The target is a FadR family transcriptional regulator from Marinilactibacillus psychrotolerans.

Target sequence: MENKTLVEITTQKILSYIQEHKLQIGDRLPNEFTLAEQLKVSRNTIREATKMLKSRNIIEVKQGSRIFINAKKD

Starting nanobody, numbered sequentially along the chain: EVQLVESGGGLVQAGGSLRLSCAASGSTLESGLIGWYRQAPGKQRVVVASIFPGGFTLYSNSVKGRFTISRDNAKNTVYLQMNSLKPEDTAVYYCWLLDENFGDYWGQGTQVTVSS

A model of the two together, with the target as the first chain:
């Protein structure tokens, strides 16, 4: 039971943030810098933690670091 | 190993309803992030509804108010209740799971066809 990576832990914290704040489609999360500061991880860790969520359209990242609940139309 | 099996698709008239099911084996849906996606002919697969480990749900604007995602932990199954169906909802619908070990899994899809 070891070895949840820092990336995995960070991902869970981001998902918890979304649930706790009840973020809706199009709402903004803290940017990558702010998340890195709040969670005490590197910005690269934030980018890795969001990678799966981006690839599955749960979130989107605009202009480098701005993170939103995905608002893209189908 | 981990398998997701969608069911409940079919042919339905516009205005009708369908309920899709996604049954999981080899992993528990309760603690996962689960999404329903759809892919229309010639288009990209896109998320239409998701349910988070704590029960929080998100919907795309095109289905909000008409579709409801829900989870039955006892049956290890996620549902998509689709009401007020439109021809534009015609697609193959896929279930996706990101489990607590960050395993990423897809079902094989179920066809939904909405006729006018």
């Amino acid at each position: 039971m070891e070895n949840k990576t820092l990336v995995e832990i960070t991902t869970q914290k981001i998902l918890s943030y979304i649930q706790e704040h009840k973020l809706q489609i199009g709402d903004r999360l803290p940017n990558e810098f702010t998340l890195a500061e709040q969670l005490k991880v590197s910005r690269n860790t934030i980018r890795e933690a969001t990678k799966m969520l981006k690839s599955r359209n749960i979130i989107e990242v605009k202009q480098g670091s701005r993170i939103f609940i995905n608002a893209k139309k189908d | 190993e981990v398998q997701l099996v969608e069911s409940g698709g079919g042919l339905v008239q516009a205005g009708g309803s369908l309920r899709l099911s996604c049954a999981a084996s080899g992993s528990t849906l309760e603690s996962g992030l689960i999404g329903w996606y759809r892919q229309a002919p010639g288009k990209q697969r896109v998320v239409v509804a998701s349910i988070f480990p704590g029960g929080f749900t998100l919907y795309s604007n095109s289905v909000k108010g008409r579709f409801t995602i829900s989870r039955d932990n006892a049956k290890n199954t996620v549902y998509l209740q689709m009401n007020s169906l439109k021809p534009e909802d015609t697609a193959v619908y896929y279930c996706w799971l990101l489990d607590e070990n960050f395993g990423d899994y897809w079902g094989q899809g179920t066809q939904v066809t909405v006729s006018s």

All structures and binding effects described here come from computation, not measurement.

## Mutant 1: T57A

The first substitution, T57A, trims a residue in the binder's CDR2 loop that has no lasting contact with the target. The mutant ranks far lower than the starting design, which remains the incumbent. No reliable complex is predicted, and the contacts do not explain why.

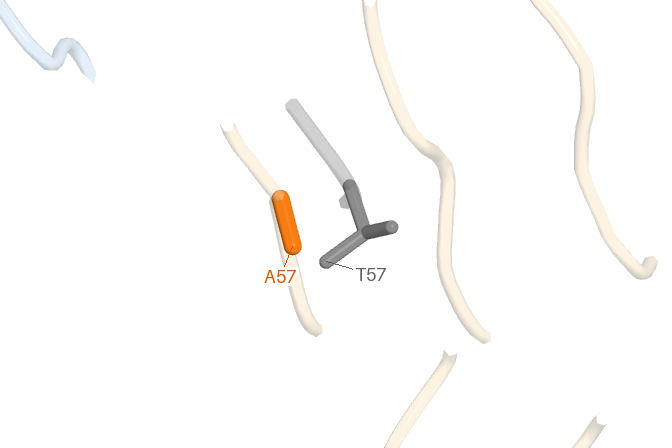
T57A, with the old side chain gray and the new one orange; target residues, blue in these close-ups, are too distant to appear. Dashes in these pictures mark polar contacts in a single prediction; the text goes by what most predictions agree on, which may be fewer bonds.

## Mutant 2: Substitutions in all three loops

This mutant combines I34L, L58M, D99G and N101S. Binder L58 rests against target Q24 and I69, binder N101 grazes target K4 and E8, and the other two make no lasting contact. It is expected to be a stronger binder and becomes the incumbent.

M58 lies against target I25 and I69. The framework contacts shift too: binder R45 gains packing and a backbone hydrogen bond with target K73, binder V47 trades target N57 for I25, and binder Y37 releases target R56. Flexible methionine may fit the two isoleucines well, but no single substitution can take the credit.

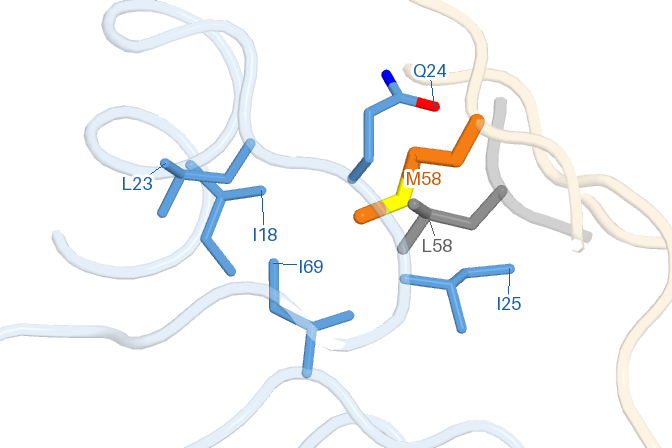
L58M among target I18, L23, Q24, I25 and I69.

## Mutant 3: Three neighbours in CDR2

G54L, G55A and F56L alter consecutive residues. The G54 backbone hydrogen-bonds to target Q19, which G55 also brushes, while F56 covers target Q19, K22 and L23. Together the substitutions are expected to reduce affinity sharply, and no dependable binding mode emerges. Enlarging both glycines may strain the turn, or leucine may cover too little of the surface that the ring occupied.

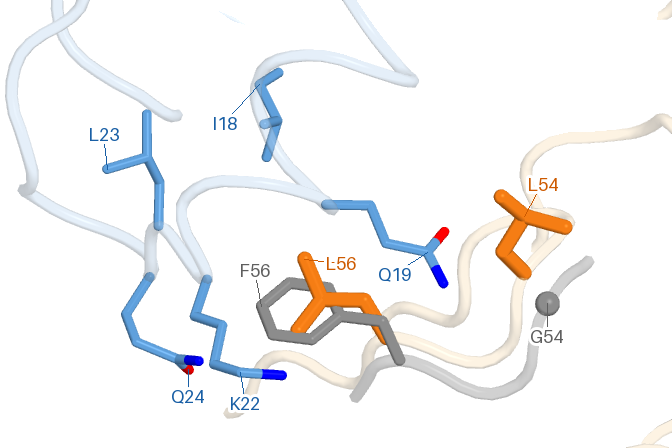
F56L and G54L beside target I18, Q19, K22, L23 and Q24.

## Mutant 4: G32L

G32L adds a side chain at a CDR1 position with no persistent target contact. The ranking is about the same, so the incumbent stays. L32 does not engage the target either, and binder R45 loses its packing against target K73. Hydrophobic bulk probably offers little when it has nothing to bury against.

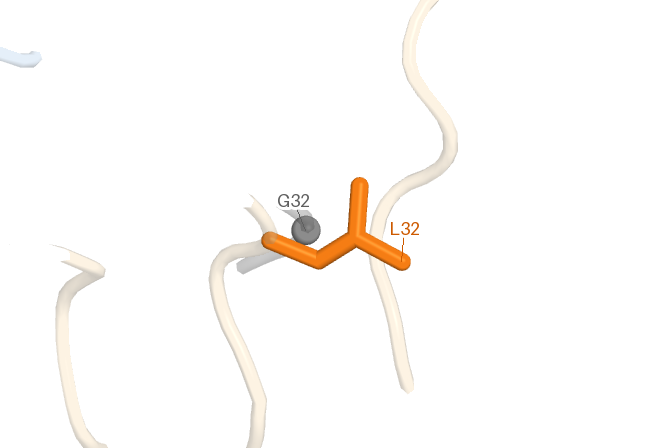
G32L, with no target residue near enough to draw.

## Mutant 5: Exchanging aromatic residues

Here T57Y joins W96F, L98W and F102L. In the incumbent, the T57 backbone hydrogen-bonds to target Q24, W96 meets target I58, and L98 meets target R56. Binder F102 sits against target E8, T11, Q12 and M52, with its backbone bonded to target R56.

The mutant is expected to be a much weaker binder and cannot be placed on the target with confidence. Resizing three hydrophobic CDR3 residues at once plausibly spoils their fit, although T57Y could also contribute.

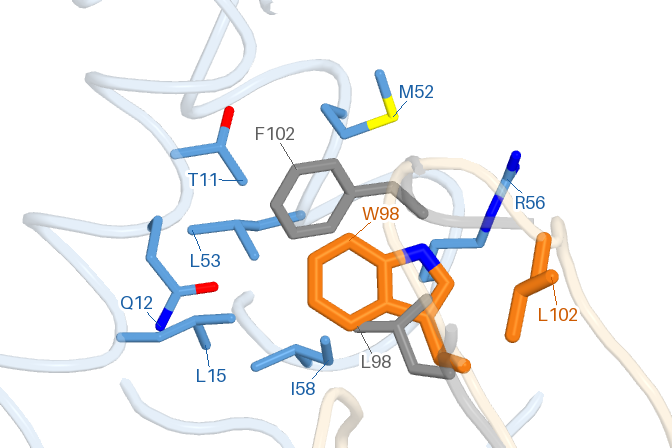
F102L and L98W, laid onto the incumbent's pose, with target T11, Q12, L15, M52, L53, R56 and I58.

## Mutant 6: Two substitutions each in CDR2 and CDR3

The substitutions are G54R, F56Y, L98P and G103A. Binder G54 bonds through its backbone to target Q19, and F56 lies across target Q19, K22 and L23. Binder L98 leans on target R56, which G103 just reaches.

This combination ranks far lower, with no convincing complex. Proline restricts the backbone and may distort CDR3, while arginine puts a long, positive side chain near target K22. Either could matter, but neither is tested alone.

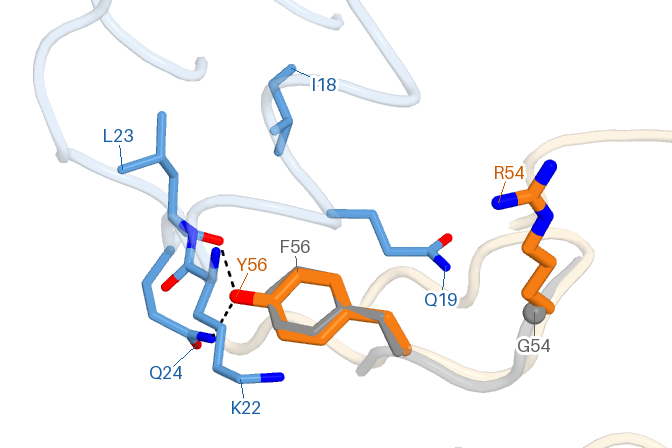
F56Y and G54R near target I18, Q19, K22, L23 and Q24.

## Mutant 7: D104S

D104S removes a CDR3 carboxylate that lies against target R56 and forms a salt bridge with it. Predicted affinity is essentially unchanged, and the substitution is not kept. S104 only skims the arginine, and binder F56 loses contact with target L23. The salt bridge seems to contribute little, perhaps because pairing the charges barely repays the cost of taking them out of water.

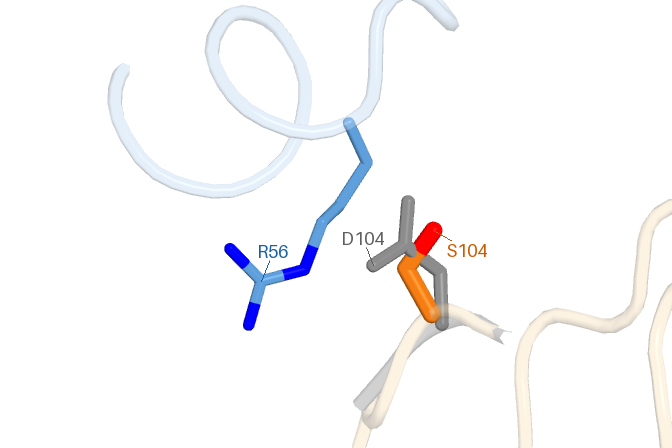
D104S next to target R56.

## Mutant 8: G54T

G54T replaces the CDR2 glycine whose backbone hydrogen-bonds to target Q19. The substitution is expected to enhance affinity, and this mutant becomes the incumbent.

T54 both hydrogen-bonds to target Q19 and nestles against it. Elsewhere, binder F56 loses target L23, and binder E100 is no longer close to the like charge of target E2. Because the substitution comes alone, the gain belongs to it. A likely reason is that threonine offers the glutamine a polar partner and some packing surface with little added bulk.

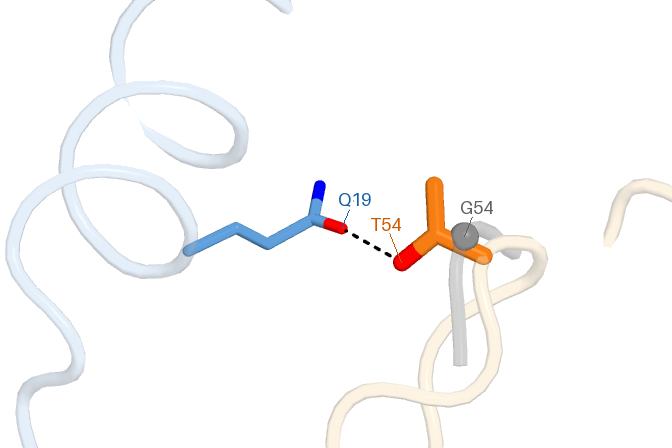
G54T alongside target Q19.

## Mutant 9: Y59F, S101T and D104N

Y59F, S101T and D104N are all conservative. The Y59 backbone bonds to target Q24, S101 grazes target E8, and D104 rests on target R56. The mutant ranks about level with the incumbent and is set aside.

All three contacts persist, as might be anticipated for a backbone bond and two similar side chains. Binder L98 also reaches target I58, and binder E100 forms a salt bridge with target K4, so extra contacts need not raise a design's rank.

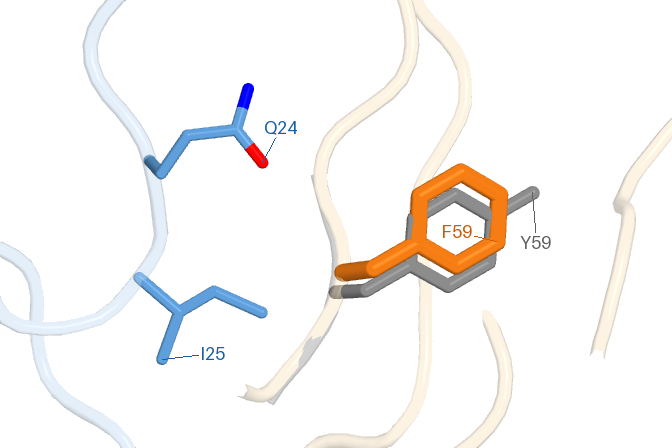
Y59F with target Q24 and I25.

## Mutant 10: Redistributing bulk

F52T shrinks one side chain, while M58W and G103M enlarge two. Binder F52 covers target L15, I18 and Q19, M58 contacts target Q24, I25 and I69, and G103 brushes target R56. A far weaker binder is expected, and its placement is uncertain. Threonine may leave the target's hydrophobic helix face uncovered, and the larger residues may crowd their surroundings.

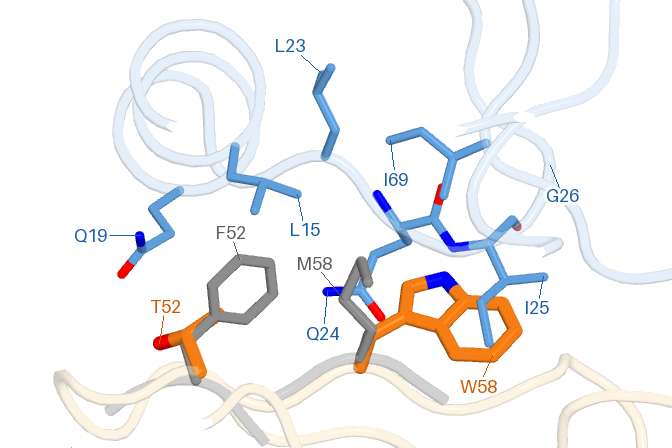
M58W and F52T, laid onto the incumbent's pose, with target L15, Q19, L23, Q24, I25, G26 and I69.

## Mutant 11: F52E

F52E changes only the ring that sits on target L15, I18 and Q19. It is expected to reduce affinity greatly, and the prediction offers no trustworthy complex. This time the effect traces to one position. Glutamate removes the aromatic surface and would put a charge against leucine and isoleucine, which probably cannot compensate for the water it must shed.

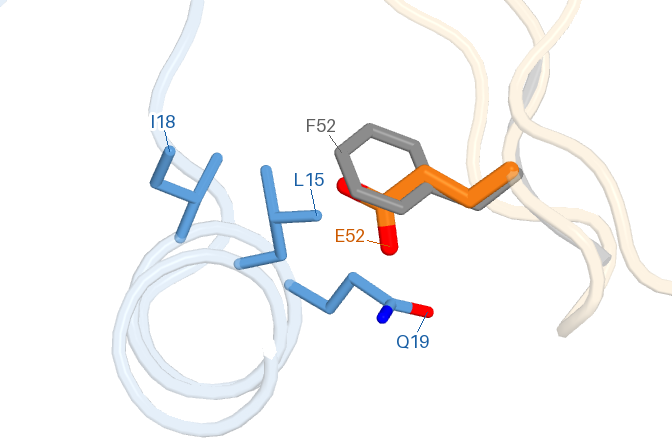
F52E, laid onto the incumbent's pose, facing target L15, I18 and Q19.

## Mutant 12: E100P

E100P replaces a CDR3 glutamate in marginal contact with target K4. The rank hardly moves, and the incumbent is retained. P100 makes only a glancing contact, now with target Q12. Since the position accepts both a loss of charge and a constrained backbone, it is probably peripheral to the interface.

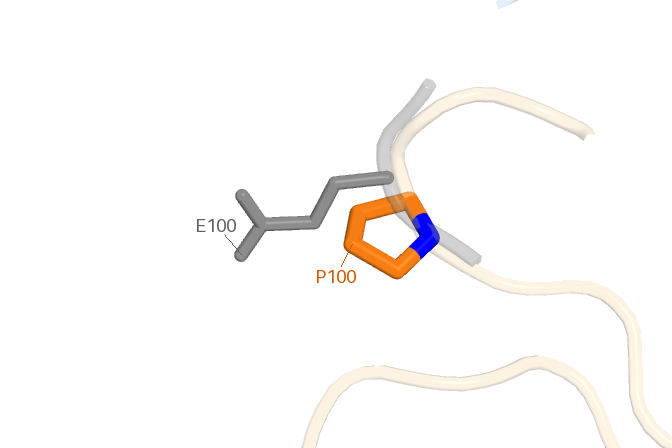
E100P, with no target residue within drawing distance.

## Mutant 13: Four aromatic positions

This mutant carries F52Y, F56W, Y59L and W96Y. Beforehand, F52 touches target L15, I18 and Q19, and F56 touches target Q19 and K22. The Y59 backbone bonds to target Q24, and W96 rests on target I58. The mutant ranks lower than the incumbent.

Y52 keeps the same partners, and W56 extends to target L23 and Q24, hydrogen-bonding to the L23 backbone. Binder L33 and L98 gain packing on target I58, and T54 adds a backbone bond to target Q19. However, L59 loses the bond to target Q24, and Y96 leaves target I58 and merely grazes target R56. Those losses may outweigh the gains, or the Y52 hydroxyl may be costly to bury.

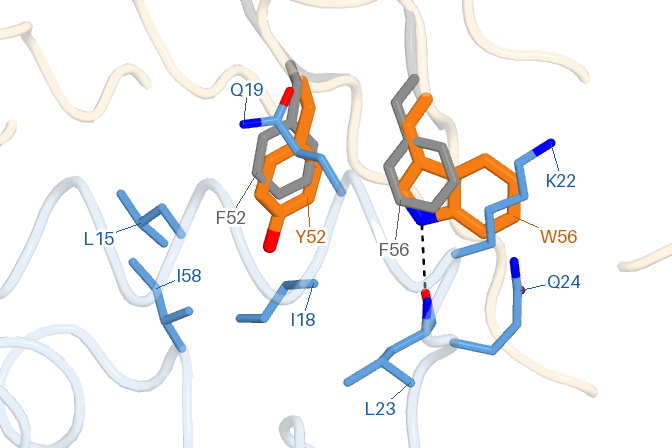
F56W and F52Y with target L15, I18, Q19, K22, L23, Q24 and I58.

## Mutant 14: Position 57 and CDR3

T57I accompanies L98I, F102Y and D104Q. The T57 backbone bonds to target Q24, and L98 and D104 both lie against target R56. Binder F102 bonds to that arginine through its backbone and contacts target E8, T11, Q12 and M52.

Expected affinity falls steeply, and no bound arrangement is well supported. Altered branching at binder position 98 or an added hydroxyl at 102 could upset a close fit, though the four effects cannot be separated.

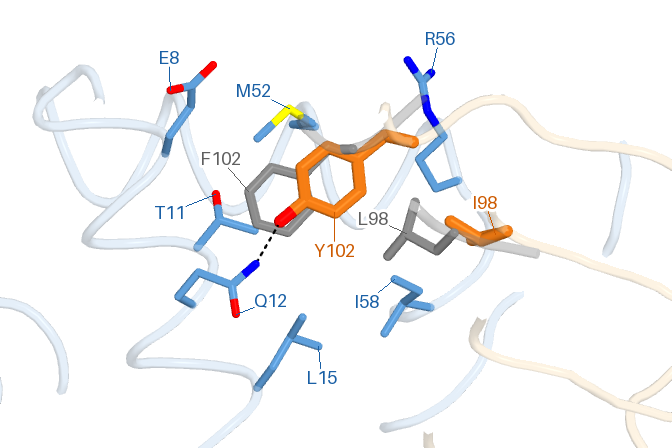
F102Y and L98I amid target E8, T11, Q12, L15, M52, R56 and I58.

## Mutant 15: Three smaller side chains

The substitutions are L29S, T57A and D104S. Binder L29 has no stable target contact, the T57 backbone bonds to target Q24, and D104 leans on target R56. The mutant ranks higher and takes over as the incumbent.

S29 stays out of contact, A57 preserves the backbone bond, and S104 just reaches target R56. Binder M58 gains target L23 and binder L98 gains target I58, suggesting that the loops settle better around hydrophobic residues. Alone in earlier backgrounds, T57A ranks far lower and D104S is neutral. That does not prove L29S responsible, because the rest of the sequence has changed too: a substitution's effect can depend on its context.

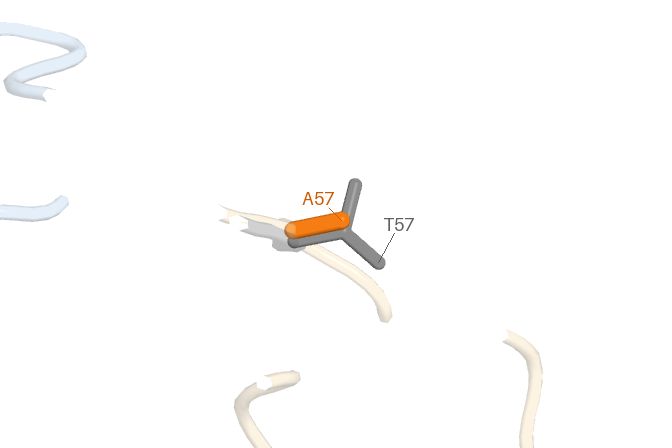
T57A, with no target residue close enough to show.

## Mutant 16: CDR2 and position 98

T54Y, F56W, A57G and L98H come together. Binder T54 hydrogen-bonds to target Q19, F56 covers target Q19 and K22, the A57 backbone bonds to target Q24, and L98 contacts target R56 and I58.

The result ranks much lower and lacks a credible binding geometry. Two larger rings may crowd CDR2, glycine may loosen it, and histidine may be too polar beside target I58.

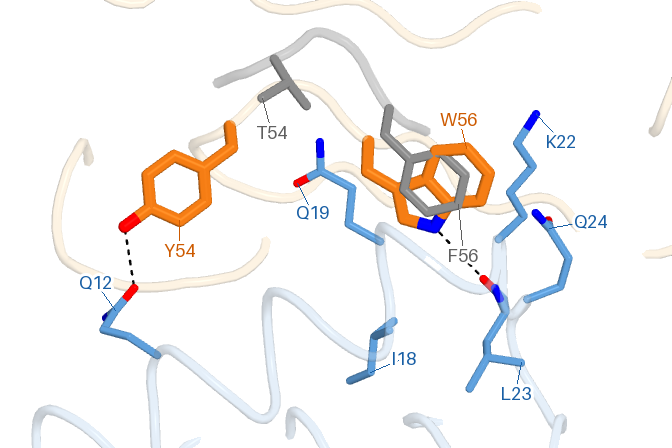
F56W and T54Y near target Q12, I18, Q19, K22, L23 and Q24.

## Mutant 17: Resizing residues across the loops

This mutant combines L33Y, F56I, L98A and S101L. Binder L33 brushes target I58, F56 lies on target Q19 and K22, L98 meets target R56 and I58, and S101 has no regular partner.

It is expected to be a far weaker binder, and its contacts cannot be assigned reliably. Shrinking binder residues 56 and 98 plausibly removes packing in two loops, although the two enlarged residues may also interfere.

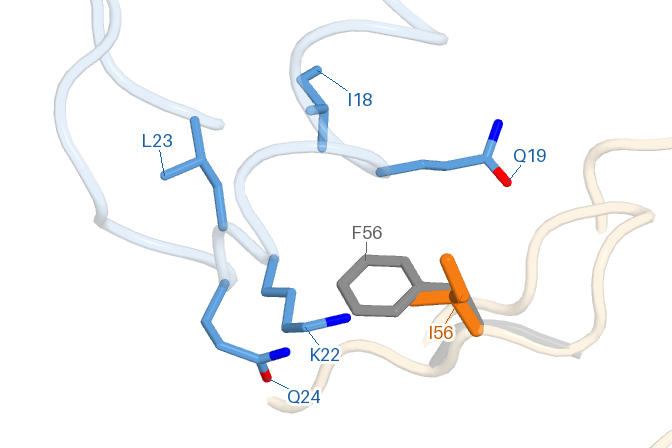
F56I, laid onto the incumbent's pose, beside target I18, Q19, K22, L23 and Q24.

## What the predictions favor

The best design is mutant 15, which carries L29S, I34L, G54T, T57A, L58M, D99G, N101S and D104S. It ranks far higher than the starting design, and its interface is predicted with moderate confidence.

Final sequence: EVQLVESGGGLVQAGGSLRLSCAASGSTSESGLLGWYRQAPGKQRVVVASIFPTGFAMYSNSVKGRFTISRDNAKNTVYLQMNSLKPEDTAVYYCWLLGESFGSYWGQGTQVTVSS

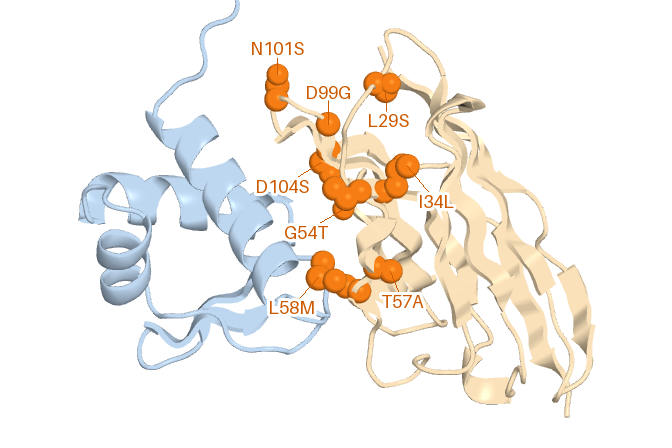
The whole final complex, with the target pale blue, the binder pale orange and the side chains that differ from the start as orange spheres.

In CDR2, the predictions favor hydrophobic packing bordered by hydrogen bonds. Binder F52 covers target L15, I18 and Q19, F56 lies on target Q19 and K22, and flexible M58 spans target I18, L23, Q24, I25 and I69. A small, polar threonine at binder position 54, bonded to target Q19, is the only gain isolated to one substitution. Binder A57 and Y59 hold target Q24 through their backbones, so loop shape probably matters there.

In CDR3, they favor keeping the large hydrophobic residues: W96 against target I58, L98 against target R56 and I58, and F102 against target E8, T11 and M52. Every mutant that alters these or binder F56 ranks lower, though always with other substitutions present. The framework adds to the interface, with R45 and V47 making backbone bonds to target K73 and A71, respectively, and Y37 and W106 resting against target K73.

Charge at binder positions 100 and 104 appears dispensable. The predictions argue against putting a charge in place of binder F52, and more tentatively against bulky residues at position 54 or reshaping several hydrophobic contacts at once.